# Antibody substitutions against a FeoA-like domain

The target is a bacterial ferrous iron transporter FeoA-like domain-containing protein.

Target sequence, whose residues appear without a prefix: MMRSIPLAMAEVGEKISIQFVAGGRGLQQRLVSMGLNVGSEIEVIGKGAFGPVLITTGDTRLAIGAGMAEKIMVSPLNP

Starting antibody Fv, with heavy (H:) and light (L:) chains each numbered sequentially: VH: EVTLKESGPALVKPTQTLTLTCTFSGFSLSASYVGVGWIRQPPGKALEWLANIYGNDVKVYNPSLKNRLTISKDTSKNQVVLTMTNMDPVDTATYYCARLDNGSYAVWGQGTMVTVSS VL: DIQMTQSPSSLSASVGDRVTITCLASEDISKYLAWYQQKPGKAPKLLIYAASSLQSGVPSRFSGSGSGTDYTLTISSLQPEDFATYYCQQQNDNANTFGGGTKVEIK

Backbone model:
């Protein structure tokens, strides 16, 4: 089984897939309202030392708050 | 030194569109992790976040106002523009722009008062 | 949306008093919380980020603490320049919700 990491630890340019949400049902519902769910393929396009993780789904660009990003577990897609 | 300054009309009639400009200096809005946000404060009331824009053009809106707000930037002029449609007297407030550093609003403009009345 | 409840809404205190202000979040915000100070007619000023980290240039009498849903701003010895309104702000999700504010007045 492939190891997952928090989205907060993913690097800029990394292409990843959402594996599961560690933070509970409310957080998952927020992701769904943003058009994201388990299996979504995303790329990290920006992050600072402390703050939101900026991502793209290819069609849209989103900000994922720092607390949310710690609880969204992701794994790499192929390079 | 980082500075930001809001500009726009002091008086707007109901149903009109408000356009506010944030002109800043001392930094560039070109790095993906640097942002500018807009926050408003009705007289005597709490702060309310409106929208953020980042250097990579990621935009985030207050969901309760999302259909009324548009944020954009012009990096060559060091400006961020907020447009808010269908203004109403309840939108009377001081409007601030502020630089986002690490998720927090670390440097604020002085604010501009916008009154919405007939 | 994450709701932030500040208490008290106002308080009266004397110079030298220890002042405590609380913020309650509607869900766990994992210490992603900032505190701001605002004086009448002025823009807010960032005091504390990440629940407990003091912003550069802020006096050490200000401190922040808390975890989960409960957060506290403490002023250890109130000074004349500290009479102001204080706001918390969650930074956990992308909505950046502010609390309702706490006004600190001279007794």
């Amino acid at each position: 089984m492939m190891r997952s990491i928090p989205l907060a630890m993913a690097e800029v340019g990394e292409k990843i897939s959402i594996q599961f949400v560690a933070g509970g049902r409310g957080l998952q519902q927020r992701l769904v309202s943003m058009g994201l769910n388990v299996g979504s393929e995303i790329e990290v396009i920006g992050k600072g030392a402390f703050g939101p993780v900026l991502i793209t789904t290819g069609d849209t660009r989103l900000a994922i708050g720092a607390g949310m990003a710690e609880k969204i577990m992701v794994s790499p897609l192929n390079p | 030194e980082v500075t930001l300054k809001e500009s726009g009309p002091a008086l707007v009639k109901p149903t009109q569109t408000l356009t506010l400009t944030c002109t800043f200096s001392g930094f560039s809005l070109s790095a993906s992790y640097v942002g500018v946000g807009w926050i408003r404060q009705p007289p005597g009331k709490a702060l309310e976040w409106l929208a953020n824009i980042y250097g990579n053009d990621v935009k985030v809106y207050n969901p309760s106002l999302k259909n009324r707000l548009t944020i954009s930037k012009d990096t060559s002029k060091n400006q961020v523009v907020l447009t808010m449609t269908n203004m109403d007297p309840v939108d009377t407030a001081t409007y601030y722009c502020a630089r986002l550093d690490n998720g927090s609003y670390a440097v604020w403009g002085q604010g501009t008062m916008v009154t919405v009345s007939s | 949306d994450i709701q932030m409840t500040q208490s008290p809404s106002s308080l009266s205190a004397s110079v030298g008093d220890r002042v405590t202000i609380t913020c309650l979040a509607s869900e766990d915000i994992s210490k992603y919380l900032a505190w701001y100070q605002q004086k009448p007619g002025k823009a807010p000023k960032l005091l504390i980020y990440a629940a407990s980290s003091l912003q550069s240039g802020v006096p050490s009498r200000f401190s922040g603490s808390g975890s989960g849903t409960d957060y506290t701003l403490t002023i250890s010895s109130l000074q004349p320049e500290d009479f102001a309104t204080y706001y918390c702000q969650q930074q956990n999700d992308n909505a950046n919700t502010f609390g309702g504010g706490t006004k600190v007045e001279i007794k």

All structures and binding outcomes here are computational estimates, and none has been measured.

## Step 1: L:Asn92Ile

Can isoleucine replace L:Asn92, a CDR-L3 residue that rests against Gly67 and makes backbone-to-backbone hydrogen bonds with Gly67 and Met68?

The substitution is expected to reduce affinity sharply, so the starting design remains the reference, on which each new variant is built and against which it is judged. No reliable complex emerges. Isoleucine branches close to the backbone, which may disturb the loop shape those bonds need.

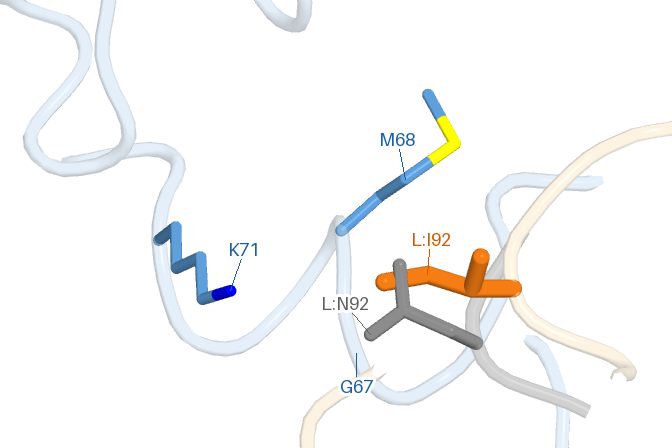
L:Asn92Ile overlaid on the reference pose, with the old side chain gray, the new one orange, and target residues Gly67, Met68 and Lys71 blue. The close-ups each come from a single predicted structure, whose polar contacts are dashed; the text counts only contacts that most of the models share.

## Step 2: H:Gly103Phe

H:Gly103, in CDR-H3, only grazes Gly51 and Pro52. What happens when it becomes phenylalanine?

This variant is predicted to bind far worse and is set aside. Its placement on the target is uncertain. There may be no room for a ring here, or the loop may need a conformation that only glycine adopts easily.

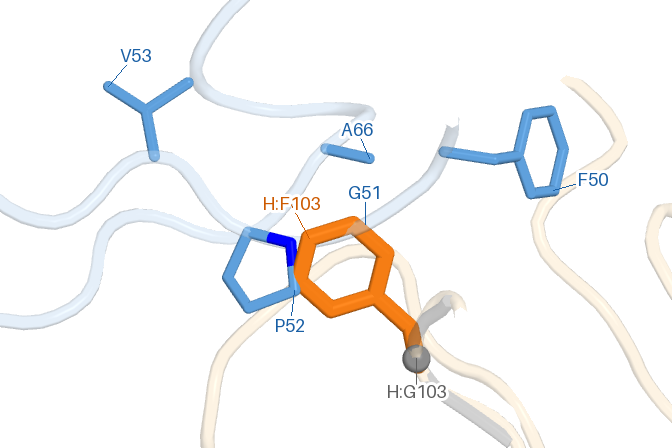
H:Gly103Phe superimposed on the reference pose, near target Phe50, Gly51 and Pro52.

## Step 3: H:Asn102Trp

Next door, H:Asn102 lies against Phe50. Would tryptophan suit this aromatic neighbor?

The predicted effect is strongly negative, and asparagine stays. Aromatic rings often pair well, but no convincing binding mode appears. The large indole probably does not fit between CDR-H3 and the target loop carrying Phe50.

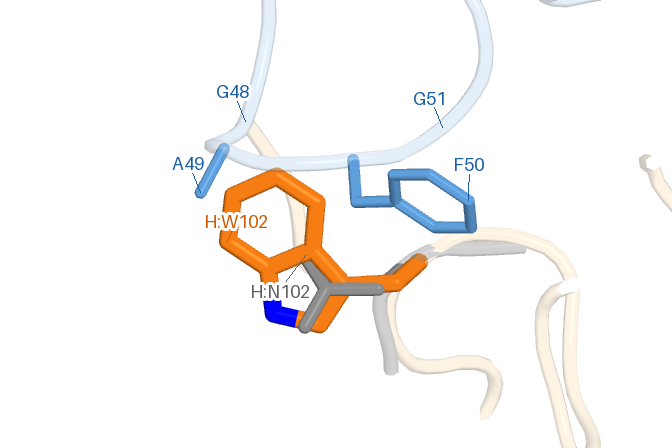
H:Asn102Trp placed on the reference pose beside the target loop from Gly48 to Gly51.

## Step 4: L:Tyr32Leu

L:Tyr32, in CDR-L1, touches Phe50, Ala66, Gly67 and Glu70, and hydrogen-bonds to Glu70. Can leucine do the same job?

The variant is expected to be a much weaker binder and is dropped. Its bound arrangement is unresolved. Leucine is hydrophobic but lacks the flat ring and hydroxyl that likely let tyrosine span the target's loop and helix.

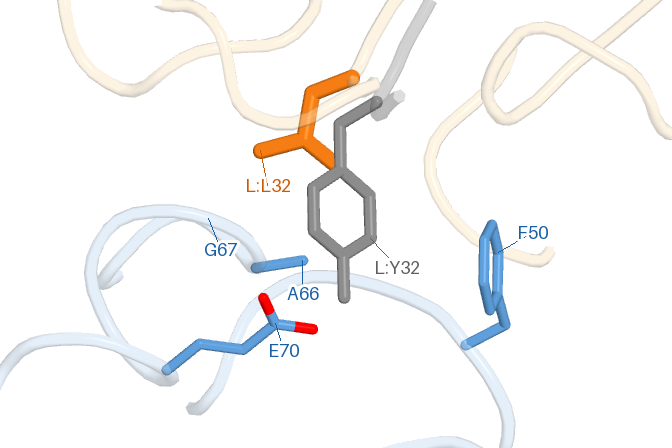
L:Tyr32Leu overlaid on the reference pose among target Phe50, Ala66, Gly67 and Glu70.

## Step 5: H:Asn102Phe

How does phenylalanine, with its single ring, fare where H:Asn102 meets Phe50?

It is predicted to be severely damaging, leaving the reference unchanged. The modelled complex is too uncertain to interpret. Taken with tryptophan, the result suggests that this position has little room for aromatic bulk.

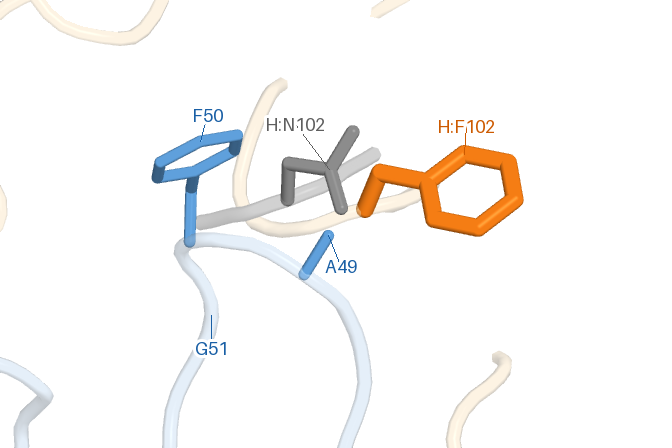
H:Asn102Phe with target residues Ala49, Phe50 and Gly51.

## Step 6: H:Tyr54Arg

In CDR-H2, H:Tyr54 leans on Pro52 and Leu54 of the target. What does arginine do in its place?

Predicted affinity falls steeply, and tyrosine is retained. The antibody has no well-defined position on the target. Proline and leucine offer a nonpolar surface, which probably cannot repay the cost of drawing a charged group out of water.

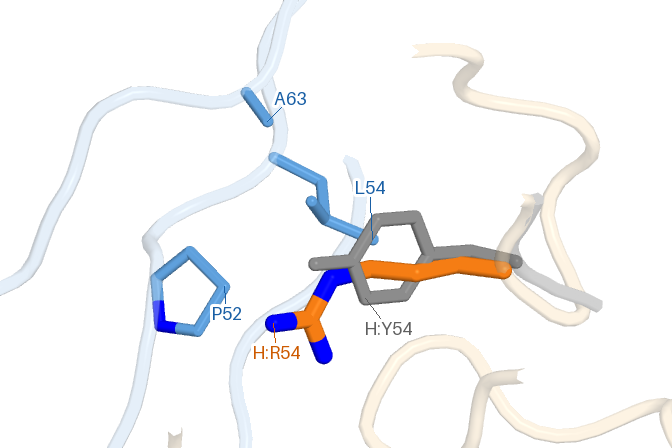
H:Tyr54Arg superimposed on the reference pose, facing target Pro52, Leu54 and Ala63.

## Step 7: H:Tyr54Glu

What if the negatively charged glutamate takes over from H:Tyr54 against Pro52 and Leu54?

This variant is also predicted to bind far worse, with no dependable structure, and is not kept. Since both charges fare badly, the likely problem is losing a broad ring from a hydrophobic patch.

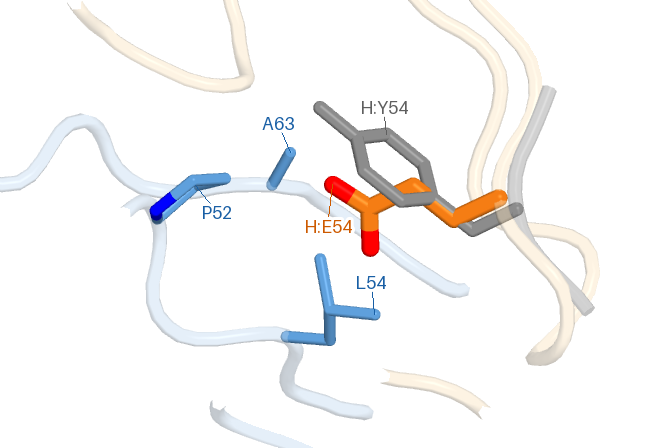
H:Tyr54Glu placed on the reference pose, with target Pro52, Leu54 and Ala63.

## Step 8: H:Asn102Asp

H:Asn102 has Phe50 as its only steady partner. Does aspartate, similar in shape but charged, make a difference?

The substitution is expected to enhance affinity, and this variant becomes the reference. H:Asp102 nestles against Gly48, Ala49 and Phe50 and hydrogen-bonds to the backbone of Ala49, Phe50 and Gly51. Its own backbone also bonds with that of Gly51. A carboxylate can accept hydrogen bonds from successive backbone NH groups, which probably explains why it suits this loop.

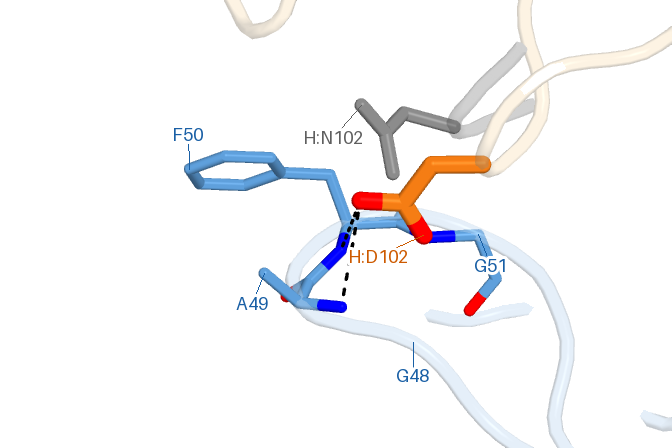
H:Asn102Asp beside target Gly48, Ala49, Phe50 and Gly51.

## Step 9: L:Asp93Leu

In the new reference, L:Asp93 of CDR-L3 contacts Met68. Is leucine a match for that nonpolar side chain?

A large loss of affinity is predicted, so aspartate stays. No trustworthy pose is available to explain it. L:Asp93 forms a salt bridge with Arg30 in the starting model, though not in this reference, so its charge may still matter.

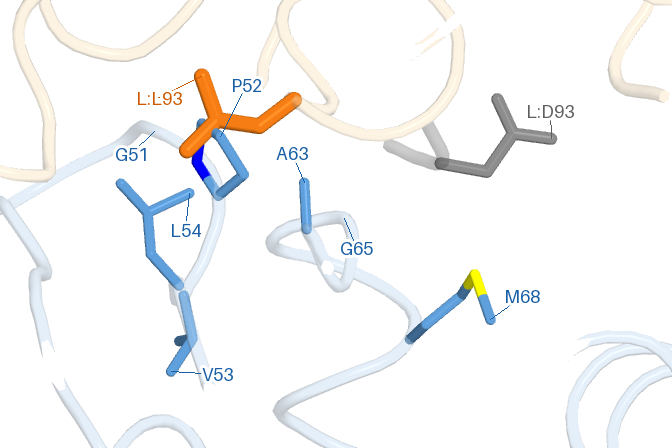
L:Asp93Leu overlaid on the reference pose, with target residues including Ala63, Gly65 and Met68.

## Step 10: H:Tyr54Thr

Can threonine, small and uncharged, stand in for H:Tyr54 over Pro52 and Leu54?

The predicted effect is heavily negative, and the reference holds. The binding geometry is uncertain, but added charge cannot be the cause this time. Threonine is probably too short to cover the patch.

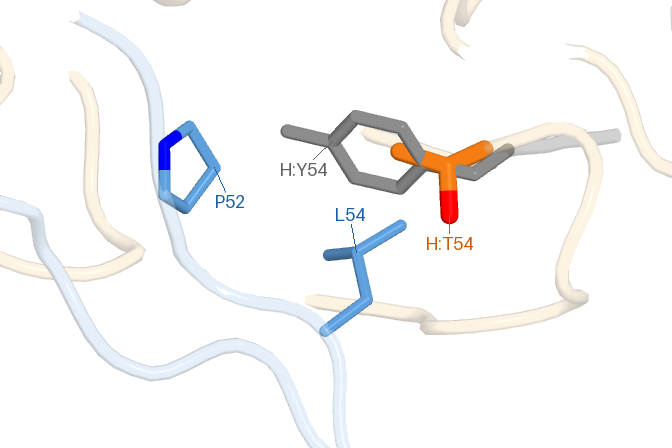
H:Tyr54Thr superimposed on the reference pose next to target Pro52 and Leu54.

## Step 11: H:Tyr33Gly

H:Tyr33, in CDR-H1, now lies along Gly46, Lys47, Gly48, Gly51, Pro52 and Leu54, hydrogen-bonding to the backbone of Gly51 and Pro52. What follows when glycine replaces it?

The variant is expected to be a far weaker binder and is discarded. It cannot be positioned reliably. Glycine-rich loops leave their backbone accessible, and tyrosine seems to exploit this with both ring and hydroxyl.

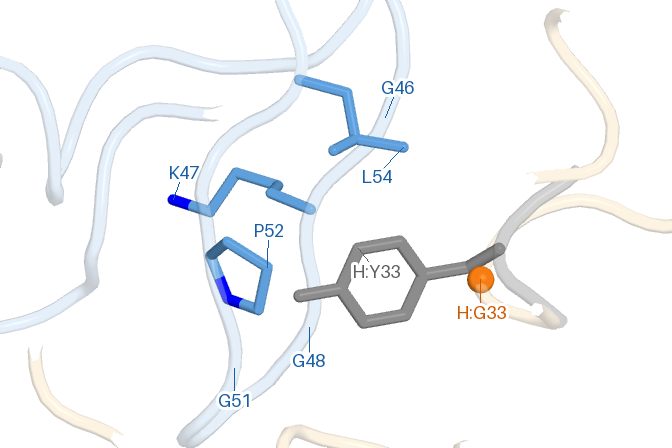
H:Tyr33Gly placed on the reference pose, with target Gly46 to Gly48, Gly51, Pro52 and Leu54.

## Step 12: L:Asn92Ser

L:Asn92 touches Gly67, and its backbone now bonds with those of Ala66, Gly67 and Met68. How does serine compare?

It is predicted to be tolerated, with essentially no change, so the reference keeps asparagine. Serine preserves the backbone bonds, although the packing against Gly67 disappears, as does a hydrogen bond elsewhere from H:Asn56 to Ile45. Backbone geometry appears to matter more here than the amide side chain.

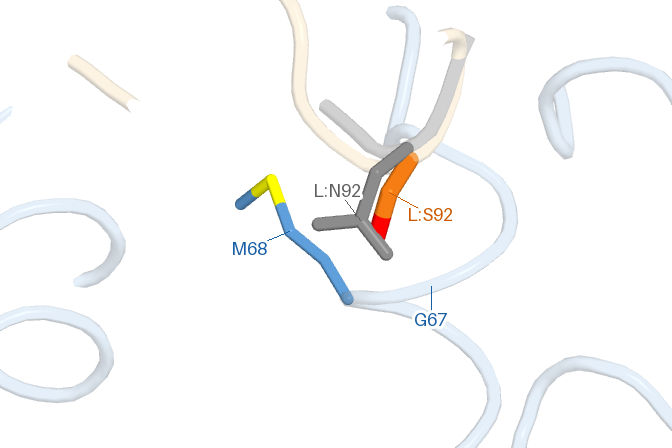
L:Asn92Ser alongside target Gly67 and Met68.

## Step 13: H:Tyr54Trp + H:Asn56Ala + L:Asn92Phe

H:Tyr54 covers Pro52 and Leu54. Its CDR-H2 neighbor H:Asn56 touches Ile45, hydrogen-bonds to that residue's backbone, and uses its own backbone to bond with Arg61. L:Asn92 holds the backbone from Ala66 to Met68. What happens when they become tryptophan, alanine and phenylalanine, respectively?

The combination is predicted to bind better, and all three substitutions enter the reference. H:Trp54 keeps the old contacts and reaches Ala63. H:Ala56 gives up Ile45 but retains the bond to Arg61. L:Phe92 preserves its backbone bonds while spreading across Gly67, Met68 and Lys71. Elsewhere, H:Tyr33 loses contact with Gly51.

Broader nonpolar coverage plausibly outweighs the losses, but no single substitution can be credited because none is tested alone.

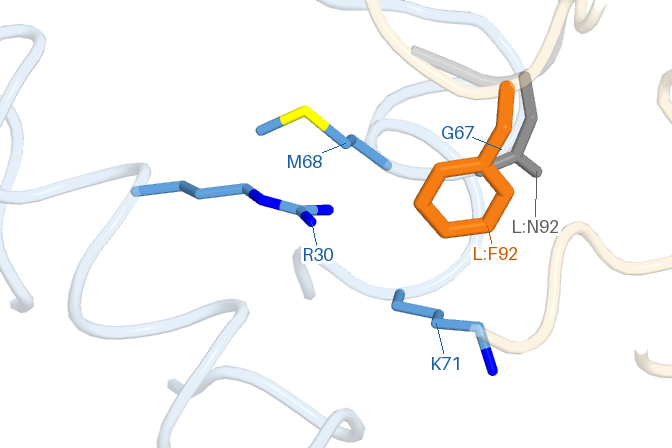
L:Asn92Phe with target Arg30, Gly67, Met68 and Lys71.

## Step 14: H:Tyr33Gly

In this reference, H:Tyr33 contacts Gly46 to Gly48, Pro52 and Leu54, and bonds to the Pro52 backbone. Does glycine behave differently in this setting?

It is again expected to reduce affinity, though less drastically, and tyrosine stays. This time the complex is interpretable: glycine merely brushes Lys47 and Gly48, and H:Asp102 loses a hydrogen bond to the Gly51 backbone. The substitutions from step 13 may cushion the loss, while the effect on H:Asp102 suggests that the two positions grip this loop together.

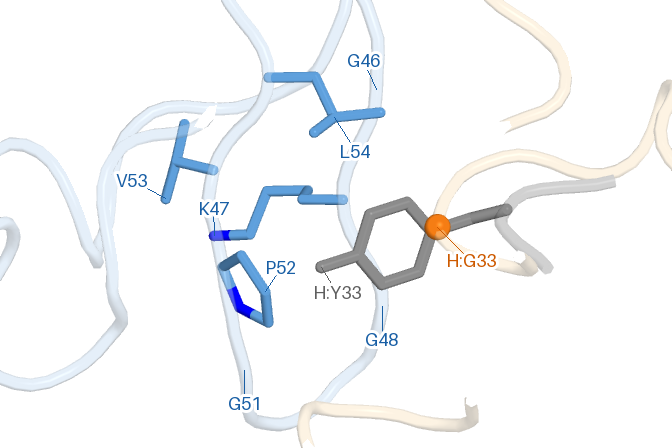
H:Tyr33Gly near target Gly46 to Gly48 and Gly51 to Leu54.

## Step 15: L:Asn96Tyr

L:Asn96, in CDR-L3, makes no consistent contact with the target. Does a tyrosine here matter?

The substitution is predicted to be advantageous and joins the reference. L:Tyr96 only skims Pro52, so direct contacts do not explain the gain. The ring might fill space between the antibody's loops and steady them.

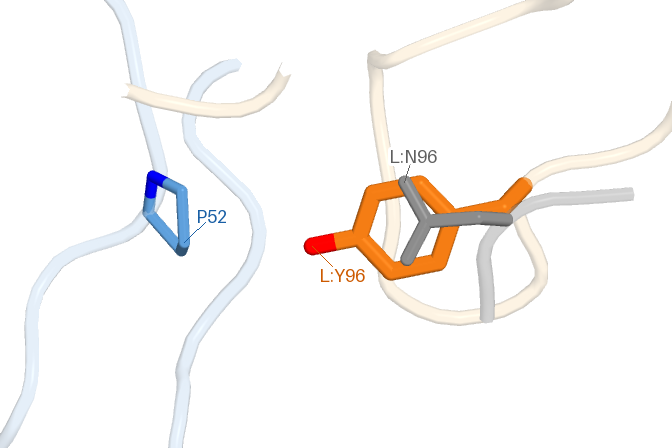
L:Asn96Tyr and target residue Pro52.

## Step 16: H:Asp102Ser

H:Asp102 sits against Gly48 to Phe50 and bonds to the backbone from Ala49 to Gly51. Can serine's hydroxyl fill that role?

The predicted effect is negative, so aspartate is retained. Serine keeps only the contact with Phe50 and a bond to its backbone. The hydrogen bond from H:Tyr33 to Gly48 and the salt bridge from L:Asp93 to Arg30, both present in this reference, also vanish. A short, neutral hydroxyl probably cannot engage as much of the loop as a carboxylate.

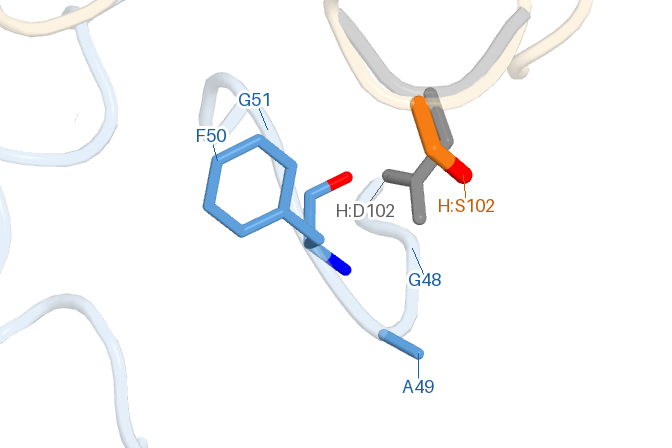
H:Asp102Ser beside the target loop from Gly48 to Gly51.

## Step 17: L:Tyr32Phe

L:Tyr32 still meets Phe50, Ala66, Gly67 and Glu70, with a hydrogen bond to Glu70. What does phenylalanine, which lacks only the hydroxyl, change?

The variant is predicted to bind far worse and is not carried forward. The antibody shifts on the target, L:Phe32 has no lasting contact with it, and L:Asp93 loses its salt bridge to Arg30. Together with the leucine result, this suggests that the bond to Glu70 helps set the light chain's position.

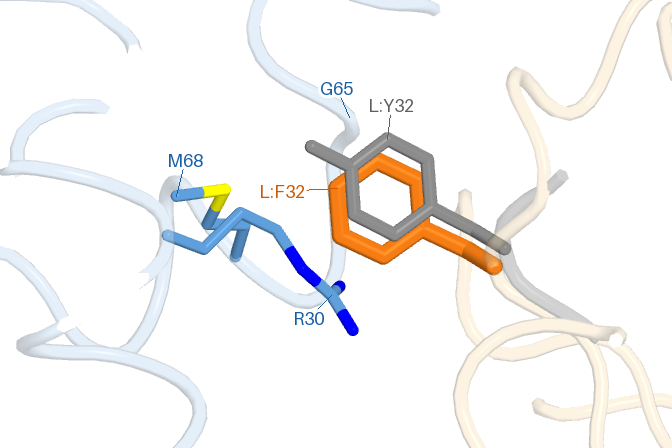
L:Tyr32Phe, with the reference antibody overlaid on the variant's pose and target Arg30, Gly65 and Met68 drawn.

## Step 18: H:Tyr33Gly + H:Tyr105Leu + L:Phe92Tyr

H:Tyr33 lines Gly46 to Gly48, Pro52 and Leu54, bonding to the backbone of Gly48 and Pro52. H:Tyr105, in CDR-H3, has no regular target partner. L:Phe92 covers Gly67, Met68 and Lys71 alongside its backbone bonds. How do glycine, leucine and tyrosine fare in these respective places?

Together they are expected to reduce affinity greatly, and the reference stands. H:Gly33 scarcely reaches Lys47 and Gly48, and H:Leu105 gains no steady contact. L:Tyr92 hydrogen-bonds to Lys71 but loses its packing against Met68 and Lys71, as well as the backbone bond to Met68. H:Asp102 loses its bonds to Gly51, and L:Asp93 its salt bridge.

H:Tyr33Gly likely contributes, given its earlier results, but the shares of the three substitutions cannot be separated.

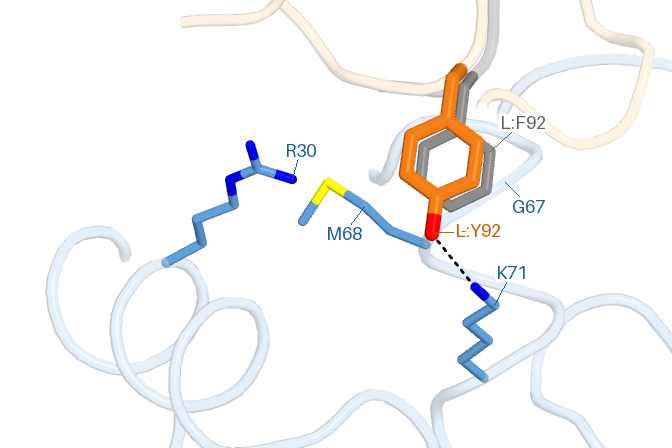
L:Phe92Tyr among target Arg30, Gly67, Met68 and Lys71.

## The resulting design

The best design in the series is the reference from step 15, carrying H:Tyr54Trp + H:Asn56Ala + H:Asn102Asp + L:Asn92Phe + L:Asn96Tyr. It is predicted to bind far better than the start, and its interface is modelled with confidence.

Its sequence: VH: EVTLKESGPALVKPTQTLTLTCTFSGFSLSASYVGVGWIRQPPGKALEWLANIWGADVKVYNPSLKNRLTISKDTSKNQVVLTMTNMDPVDTATYYCARLDDGSYAVWGQGTMVTVSS VL: DIQMTQSPSSLSASVGDRVTITCLASEDISKYLAWYQQKPGKAPKLLIYAASSLQSGVPSRFSGSGSGTDYTLTISSLQPEDFATYYCQQQFDNAYTFGGGTKVEIK

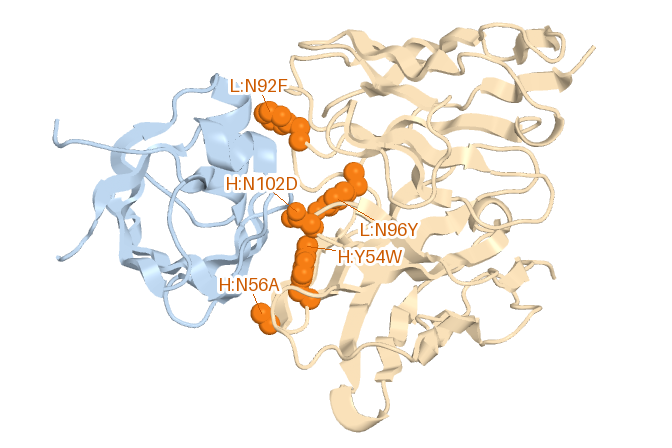
The whole final complex, with the target pale blue, the antibody pale orange, and side chains that differ from the start as orange spheres.

## What this target wants from a binder

Along the target loop from Lys47 to Pro52, the predictions favor side chains that hydrogen-bond to exposed backbone: a compact carboxylate at H:Asp102 and a ring with a hydroxyl at H:Tyr33, with H:Gly103 left small. The nonpolar patch of Pro52, Leu54 and Ala63 appears to want a broad aromatic such as H:Trp54, with H:Val58 covering the adjoining strand.

At the helix, the models favor L:Tyr32 bonded to Glu70, backbone pairing between L:92 and Ala66 to Met68, and an acidic L:Asp93 near Arg30, which L:Glu27 also engages. L:Phe92, H:Trp54 and H:Ala56 are supported as a set, while L:Tyr96 is favored on its own for unclear reasons.

The predictions argue against aromatic bulk at H:102 or H:103, charged or short residues at H:54, isoleucine at L:92 and leucine at L:93. They also disfavor trimming the polar anchors, whether that means the side chain of H:Tyr33, the carboxylate of H:Asp102 or just the hydroxyl of L:Tyr32.